# Fitting a nanobody to a helix-hairpin-helix protein

The binder covers a patch of loop and adjoining helix on the target, a helix-hairpin-helix domain-containing protein from the FCB group. All structures and binding effects here, however plausible, are computed rather than measured.

Target sequence: MEVLMKRWNFVGCAVMALLWVSCATLSQLEAKRIDINTASRSQLETLPGIGPAVAQRIIEGRPYHNVKGLLNIKGIDMQRLKAIEPYITVVE

Starting nanobody: QVQLQESGGGLVQAGGSLRLSCAASGNTANIKSVGWYRQAPGKEREFVAGIGTRHTYFADSVKGRFTISRDNAKNTVYLQMNSLKPEDTAVYYCAAIDLVRRKKYWGQGTQVTVSS

Computed backbone of the complex, before any changes:
């Protein structure tokens, strides 16, 4: 019961205990960012507008010190970088 | 083991220039990329510039003012900082990534102070 009170800021999580467990799992997955230095090709392909060819070029251009290094990858311009930026990270 | 040593920091007037060096020693064969970072007092460390095998990239705050280059014979990466501003005052660190060993190596840092 106290778990539901701690989650009043999650509008989609205001329901039963079973949905609470699923919502917490989904929240955790949605918050997790993809590390561009270590992610699998299939993980990279989940990013908006990143297909197999671009994902492979990301892998071939590793390592990156910052997400701006992706602007050197054919198929990634500034608009694409901004679209994917919320979903990626470079872990230190 | 890889060791990184920064040098070239100091005090400079606004509008001036400095060149920082990051010298690498030890097992450097797998070091393909070097990055510069900085940390001002009370702030988090932030990315400044990076150099890979064939490309360079910069934080927006320094683009057009800083350049980065490499001398592979000396295992040294340079950060040329031009048109320096007081907000560039920070400790500057270089870092190297070894993806084969899954390690990131950091230098000890060098102080850059830009006076108005």
């Amino acid at each position: 019961m106290e778990v539901l009170m701690k989650r009043w800021n999650f509008v989609g999580c205001a329901v039963m205990a079973l949905l609470w467990v699923s919502c917490a799992t989904l929240s955790q997955l949605e918050a997790k960012r993809i590390d561009i230095n270590t992610a699998s090709r299939s993980q990279l392909e989940t990013l908006p507008g990143i297909g197999p060819a671009v994902a492979q070029r990301i892998i071939e251009g590793r390592p990156y010190h910052n997400v701006k290094g992706l602007l050197n990858i054919k198929g990634i311009d500034m608009q694409r970088l901004k679209a994917i930026e919320p979903y990626i990270t470079v872990v230190e | 083991q890889v060791q990184l040593q920064e040098s070239g920091g100091g005090l400079v007037q606004a509008g001036g220039s400095l060149r920082l060096s990051c010298a690498a020693s030890g097992n450097t064969a797998n070091i393909k990329s070097v990055g510069w970072y900085r940390q001002a007092p009370g702030k988090e460390r932030e990315f400044v510039a990076g150099i890979g095998t064939r490309h360079t990239y910069f934080a927006d705050s320094v683009k057009g003012r800083f350049t980065i280059s490499r001398d592979n014979a000396k295992n040294t990466v340079y950060l040329q900082m031009n048109s320096l501003k007081p907000e560039d005052t920070a400790v500057y660190y270089c870092a190297a990534i070894d993806l084969v060993r899954r390690k990131k190596y950091w230098g000890q840092g060098t102080q850059v102070t830009v006076s108005s």

Numbering runs sequentially along each chain, not by an antibody scheme. At the start, binder S33, G35, Y37 and Y57 hydrogen-bond to target H65, while binder F47 and I97 pack against it. Binder D60 forms a salt bridge with target K68.

Each mutant carries swaps in the nanobody's binding loops, CDR1 to CDR3, and is compared with the working design, the best so far.

## CDR3 and the loop around target H65

Binder F58 grazes target K68, and binder R102 grazes target T38. Is the F58W and R102H mutant predicted to strengthen or weaken binding?

Result: Predicted to weaken it greatly, so the starting design stays. No reliable bound structure emerges, and such faint original contacts do not explain the loss.

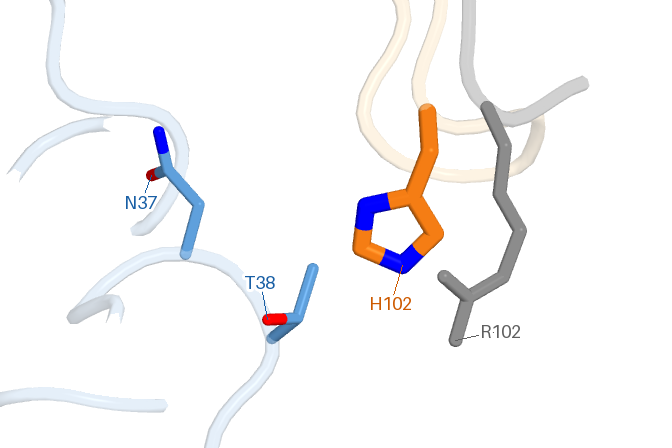
R102H near target N37 and T38, overlaid on the earlier pose, with the old side chain gray, the new one orange and target residues blue. Each close-up shows one of several predicted models, with close polar atoms joined by dashes; the text follows the consensus of the predictions, so the two can differ.

Binder F58 only brushes target K68, whereas L99 in CDR3 rests on target R62 and P63. If we make F58S and L99P, do we lose affinity?

Result: Yes, predicted affinity falls sharply, and neither swap is kept. The binder's placement becomes uncertain. Proline restricts the backbone and may distort CDR3, though F58S could also contribute.

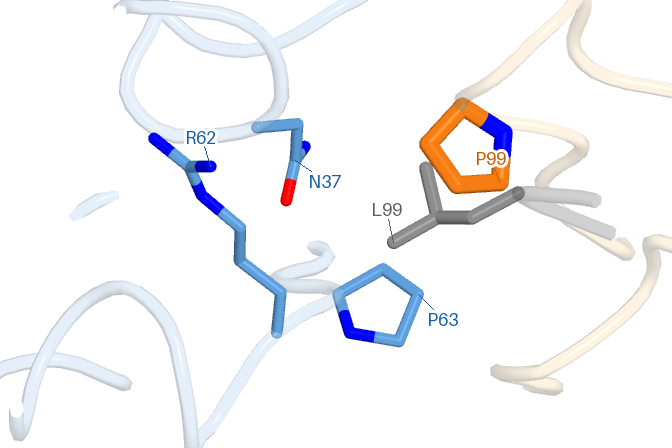
L99P beside target N37, R62 and P63.

Y57 in CDR2 hydrogen-bonds to the target's H65 backbone and lies against its N66, K68 and G69. I97 in CDR3 contacts target P63 and H65. Is Y57F with I97L favorable or unfavorable for binding?

Result: Strongly unfavorable in the prediction, and the pair is dropped. There is no dependable pose. These swaps look conservative, but the missing hydroxyl or the shifted branch may spoil a close fit.

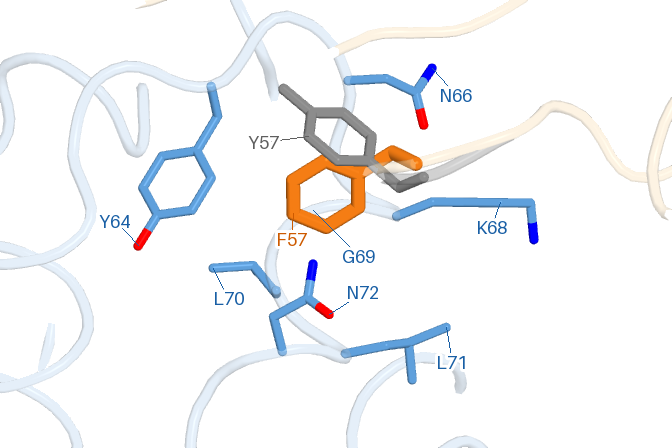
Y57F among target N66, K68 and G69, overlaid on the earlier pose.

In CDR3, L99 sits against target R62 and P63, and R102 just reaches target T38. What is the binding verdict on L99Y with R102K?

Result: Unfavorable, with much weaker predicted binding, so the working design stands. The complex is poorly defined. Lysine preserves the charge, which makes the bulky tyrosine a plausible but unproven cause.

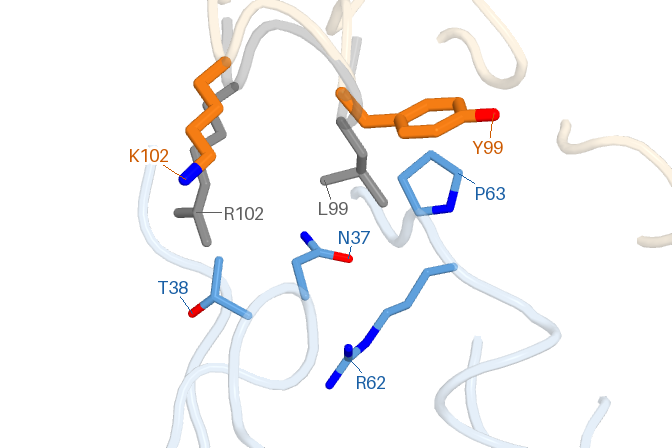
L99Y and R102K near target T38, R62 and P63, overlaid on the earlier pose.

S33 in CDR1 touches target P63 and hydrogen-bonds to target H65, which binder A96 skims. How does predicted affinity change with S33Y and A96H?

Result: It falls steeply, and the mutant is set aside. Its contacts cannot be assigned with confidence. Two rings replacing small side chains may crowd this central region.

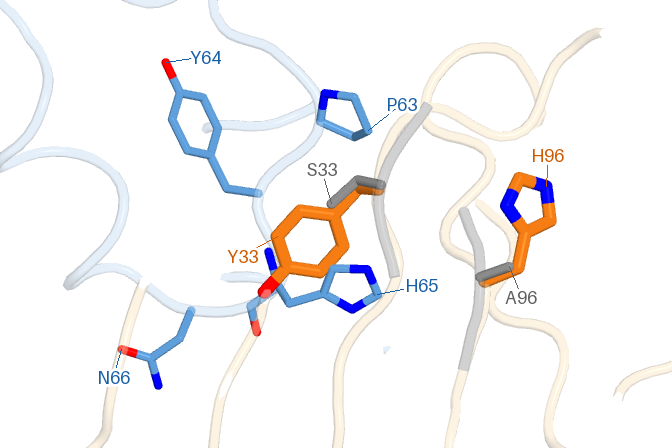
S33Y and A96H near target P63 and H65, overlaid on the earlier pose.

Binder S33 and I97 both meet target P63 and H65. Should S33N with I97N be avoided?

Result: Yes, predicted binding drops heavily, and both are discarded. No convincing pose forms. Asparagine may be too long to copy serine's hydrogen bond, or too polar to replace isoleucine's packing.

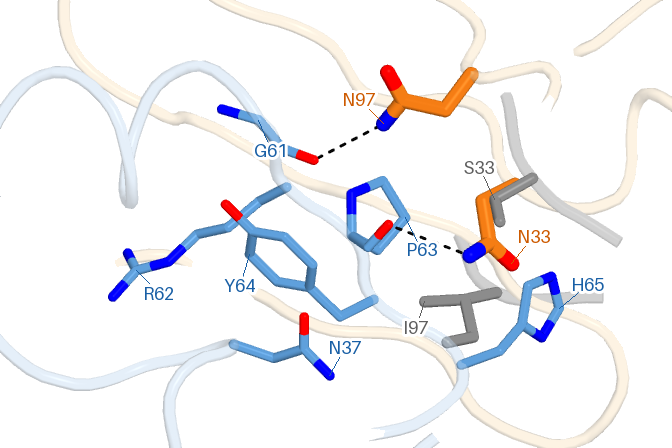
S33N and I97N beside target P63, Y64 and H65.

## The flanks at target N72 and E92

In CDR2, H55 leans on target N72, while Y57 bonds to the target's H65 backbone and covers its N66, K68 and G69. Is H55N with Y57L predicted to strengthen or weaken binding?

Result: Predicted to weaken it greatly, leaving the working design unchanged. The pose is uncertain. Leucine lacks both tyrosine's ring and its hydroxyl, a likely cost that cannot be separated from H55N.

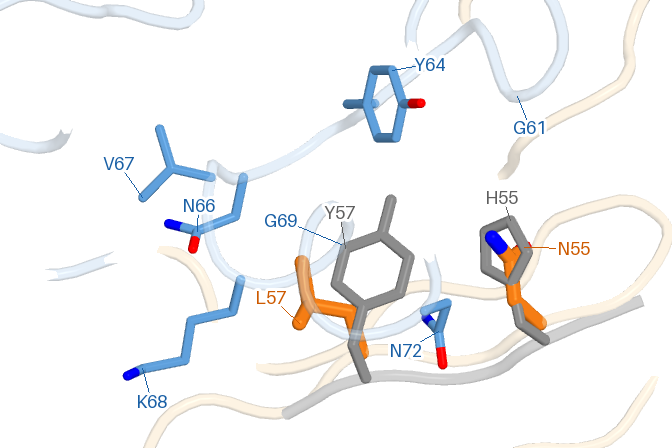
H55N and Y57L near target K68, G69 and N72, overlaid on the earlier pose.

In CDR3, V100 has no lasting target contact, and K104 lies against target E92. If we make V100S and K104N, do we lose affinity?

Result: Yes, predicted affinity falls a long way, and neither swap stays. The binder has no clear placement. Losing a long, positive side chain beside a glutamate may matter, as may a change in loop shape.

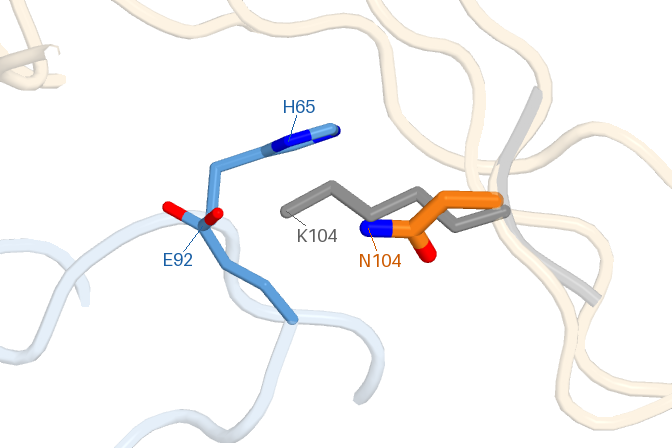
K104N near target H65 and E92, overlaid on the earlier pose.

T56 in CDR2 lightly touches target N72, and binder K104 contacts target E92. Is T56S with K104R favorable or unfavorable for binding?

Result: Favorable in the prediction, and this becomes the working design. Binder S56 still just reaches target N72. Binder R104 keeps the contact with target E92 and adds a hydrogen bond to the target's V91 backbone. Arginine's reach and extra donors may explain the gain, although neither swap is tested alone.

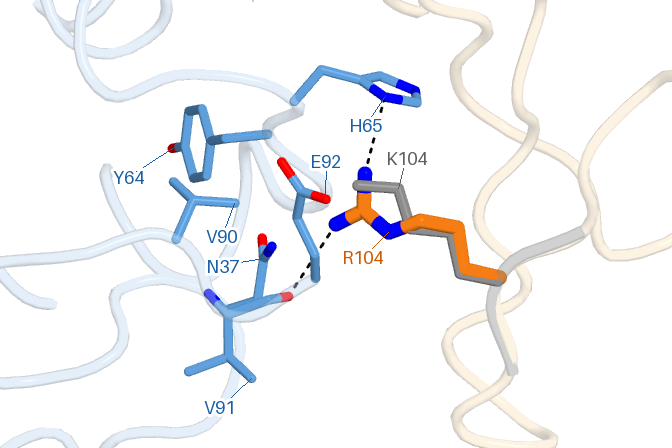
K104R beside target V90, V91 and E92.

Binder Y57 bonds to the target's H65 backbone and now packs against its H65, K68 and G69. Binder L99 covers target R62 and P63. What is the binding verdict on Y57W with L99G?

Result: Unfavorable, with far weaker predicted binding, so both are left behind. No trustworthy complex appears. Tryptophan may fit poorly in tyrosine's place, and glycine offers no side chain for packing.

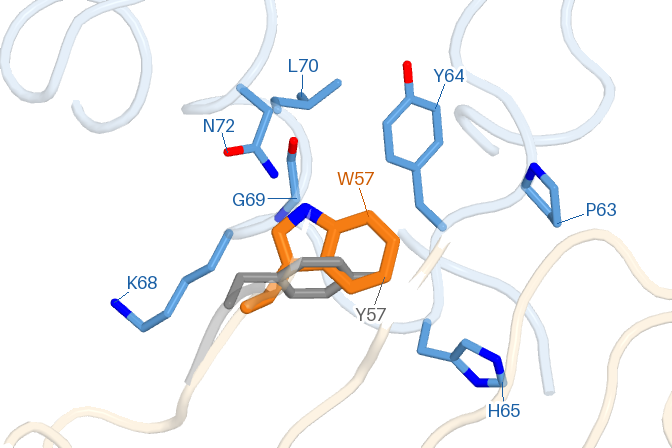
Y57W near target H65, K68 and G69, overlaid on the earlier pose.

Binder H55 rests on target N72, which binder S56 only grazes. How does predicted affinity change with H55G and S56T?

Result: It rises greatly, and the working design takes both swaps, restoring the original threonine. Binder G55 hardly meets target N72, but binder T56 makes a backbone hydrogen bond to it. Binder T53 and R54 gain hydrogen bonds to the backbones of target G61 and E60 respectively, and R54 also packs against that glutamate. Since the starting design had T56 without these bonds, glycine probably lets CDR2 settle closer.

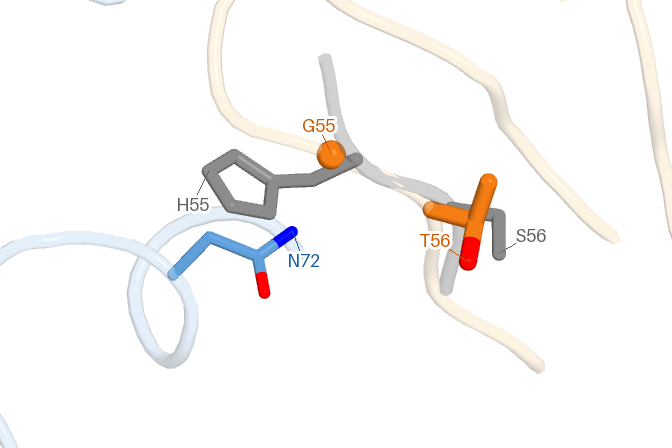
H55G and S56T beside target N72.

## CDR1, CDR2 and the target stretch from E60 to H65

G35 in CDR1 makes a backbone hydrogen bond to target H65, while binder R102 now has no persistent target partner. Should G35S with R102Y be avoided?

Result: Yes, predicted binding drops sharply, and the pair is not kept. The bound arrangement is unresolved. Even a small side chain at binder position 35 might crowd target H65, though R102Y may share the blame.

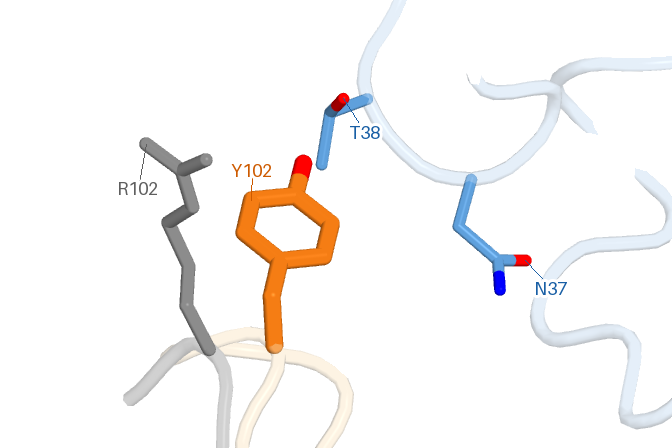
R102Y near target N37 and T38, overlaid on the earlier pose.

T53 in CDR2 hydrogen-bonds to the target's G61 backbone, and A96 in CDR3 brushes target H65. Is T53V with A96S predicted to strengthen or weaken binding?

Result: Predicted to strengthen it, and both join the working design. Binder V53 packs against target G61, while binder S96 remains marginal. Binder R54 gains contact with target N72 but loses its packing against target G61 and its bond to the target's E60 backbone. Binder S33 loses its backbone bond to target H65. Better packing may offset the lost bonds, but the contacts do not clearly explain the gain.

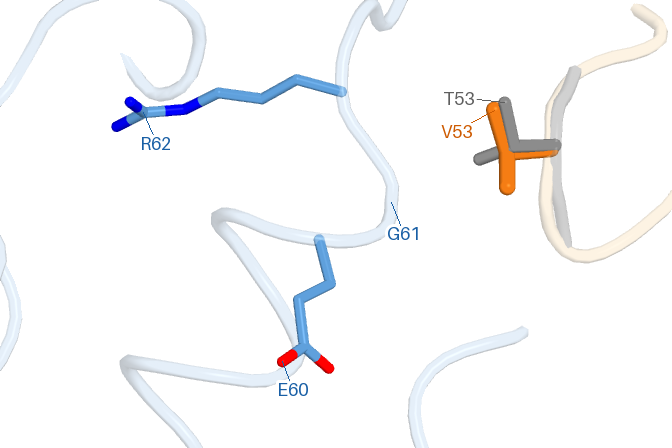
T53V beside target E60, G61 and R62.

Binder V53 touches target G61. Binder R54 lies across target E60, N72 and I73, forming a salt bridge with the glutamate. If we make V53E and R54G, do we lose affinity?

Result: Yes, predicted affinity falls steeply, so the working design stands. No credible pose remains. Removing the salt bridge while adding a negative charge near target E60 probably makes a poor electrostatic match.

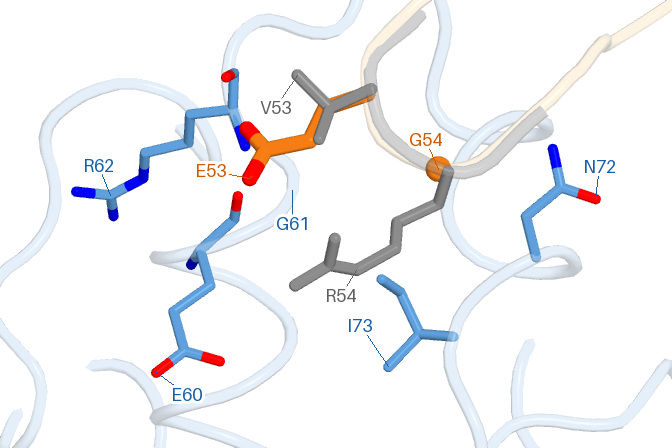
V53E and R54G near target E60, G61, N72 and I73, overlaid on the earlier pose.

Binder G55 skims target N72, and binder L99 now contacts target N37, R62 and P63. Is G55A with L99P favorable or unfavorable for binding?

Result: Strongly unfavorable in the prediction, and neither is adopted. The placement is unreliable. Both swaps reduce backbone freedom and may strain their loops. Because L99P also appears in an earlier losing mutant, alanine's own effect is unclear.

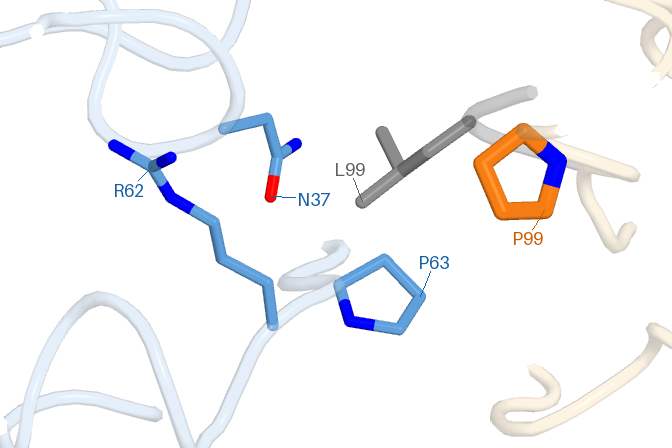
L99P near target N37, R62 and P63, overlaid on the earlier pose.

Binder S33 touches target P63 and hydrogen-bonds to target H65, while binder V53 rests on target G61. What is the binding verdict on S33D with V53T?

Result: Unfavorable, with much weaker predicted binding, and the mutant is dropped. The binder adopts a different pose, its D33 contacting target P48 and hydrogen-bonding to target Y87, its T53 finding no stable partner. Threonine suits the original pose in earlier designs, so aspartate is the likelier cause.

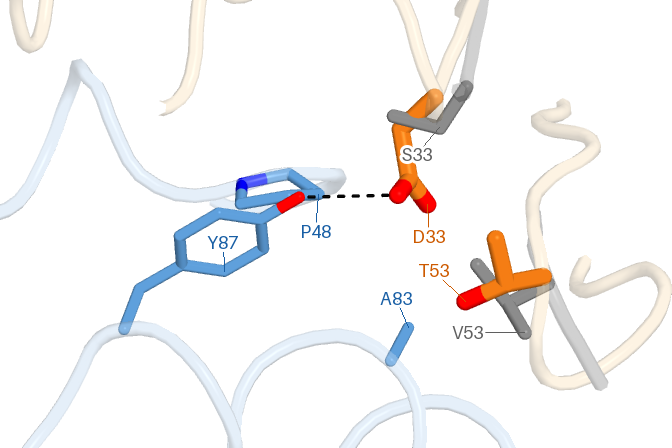
S33D and V53T with target P48, A83 and Y87, the old binder overlaid on the new pose.

Binder S33 still meets target P63 and H65, and binder V53 meets target G61. How does predicted affinity change with S33K and V53S?

Result: It falls greatly, and the working design is retained. The new contacts are uncertain. Lysine may be too long for serine's place, and V53S may give up useful packing.

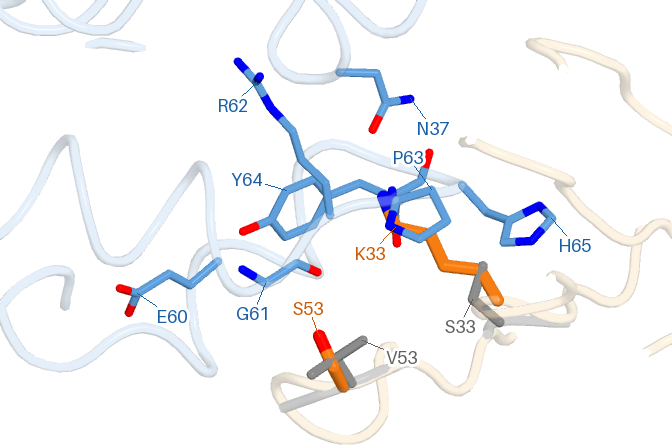
S33K and V53S near target G61, P63 and H65, overlaid on the earlier pose.

## The whole interface

The best design overall carries T53V, H55G, A96S and K104R. It is predicted to bind far better than the start, with a confidently modelled interface.

Final sequence: QVQLQESGGGLVQAGGSLRLSCAASGNTANIKSVGWYRQAPGKEREFVAGIGVRGTYFADSVKGRFTISRDNAKNTVYLQMNSLKPEDTAVYYCASIDLVRRKRYWGQGTQVTVSS

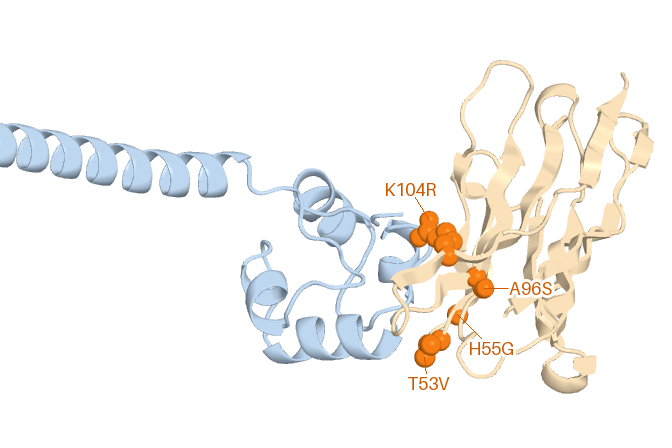
The final complex, with the target pale blue, the binder pale orange and side chains that differ from the start as orange spheres.

The predictions favor preserving the center around target P63 and H65. On the binder, that means small S33 and G35, aromatic Y37, F47 and Y57, and aliphatic I97 and L99, with acidic D60 facing target K68. Binder Y37, F47 and D60 are never swapped, so their case rests on contacts alone.

In CDR2, they favor compact V53 against target G61, positive R54 beside target E60, flexible G55, and T56 with its backbone bond to target N72. In CDR3, they accept small S96 and favor long, positive R104 against target E92, although its bond to target V91 is absent from the final model.

Because swaps come in pairs, each preference is an inference. Within that limit, the predictions argue against bulk or charge at binder position 33, replacing Y57, trading L99 for proline, glycine or tyrosine, and making CDR2 more negative near target E60.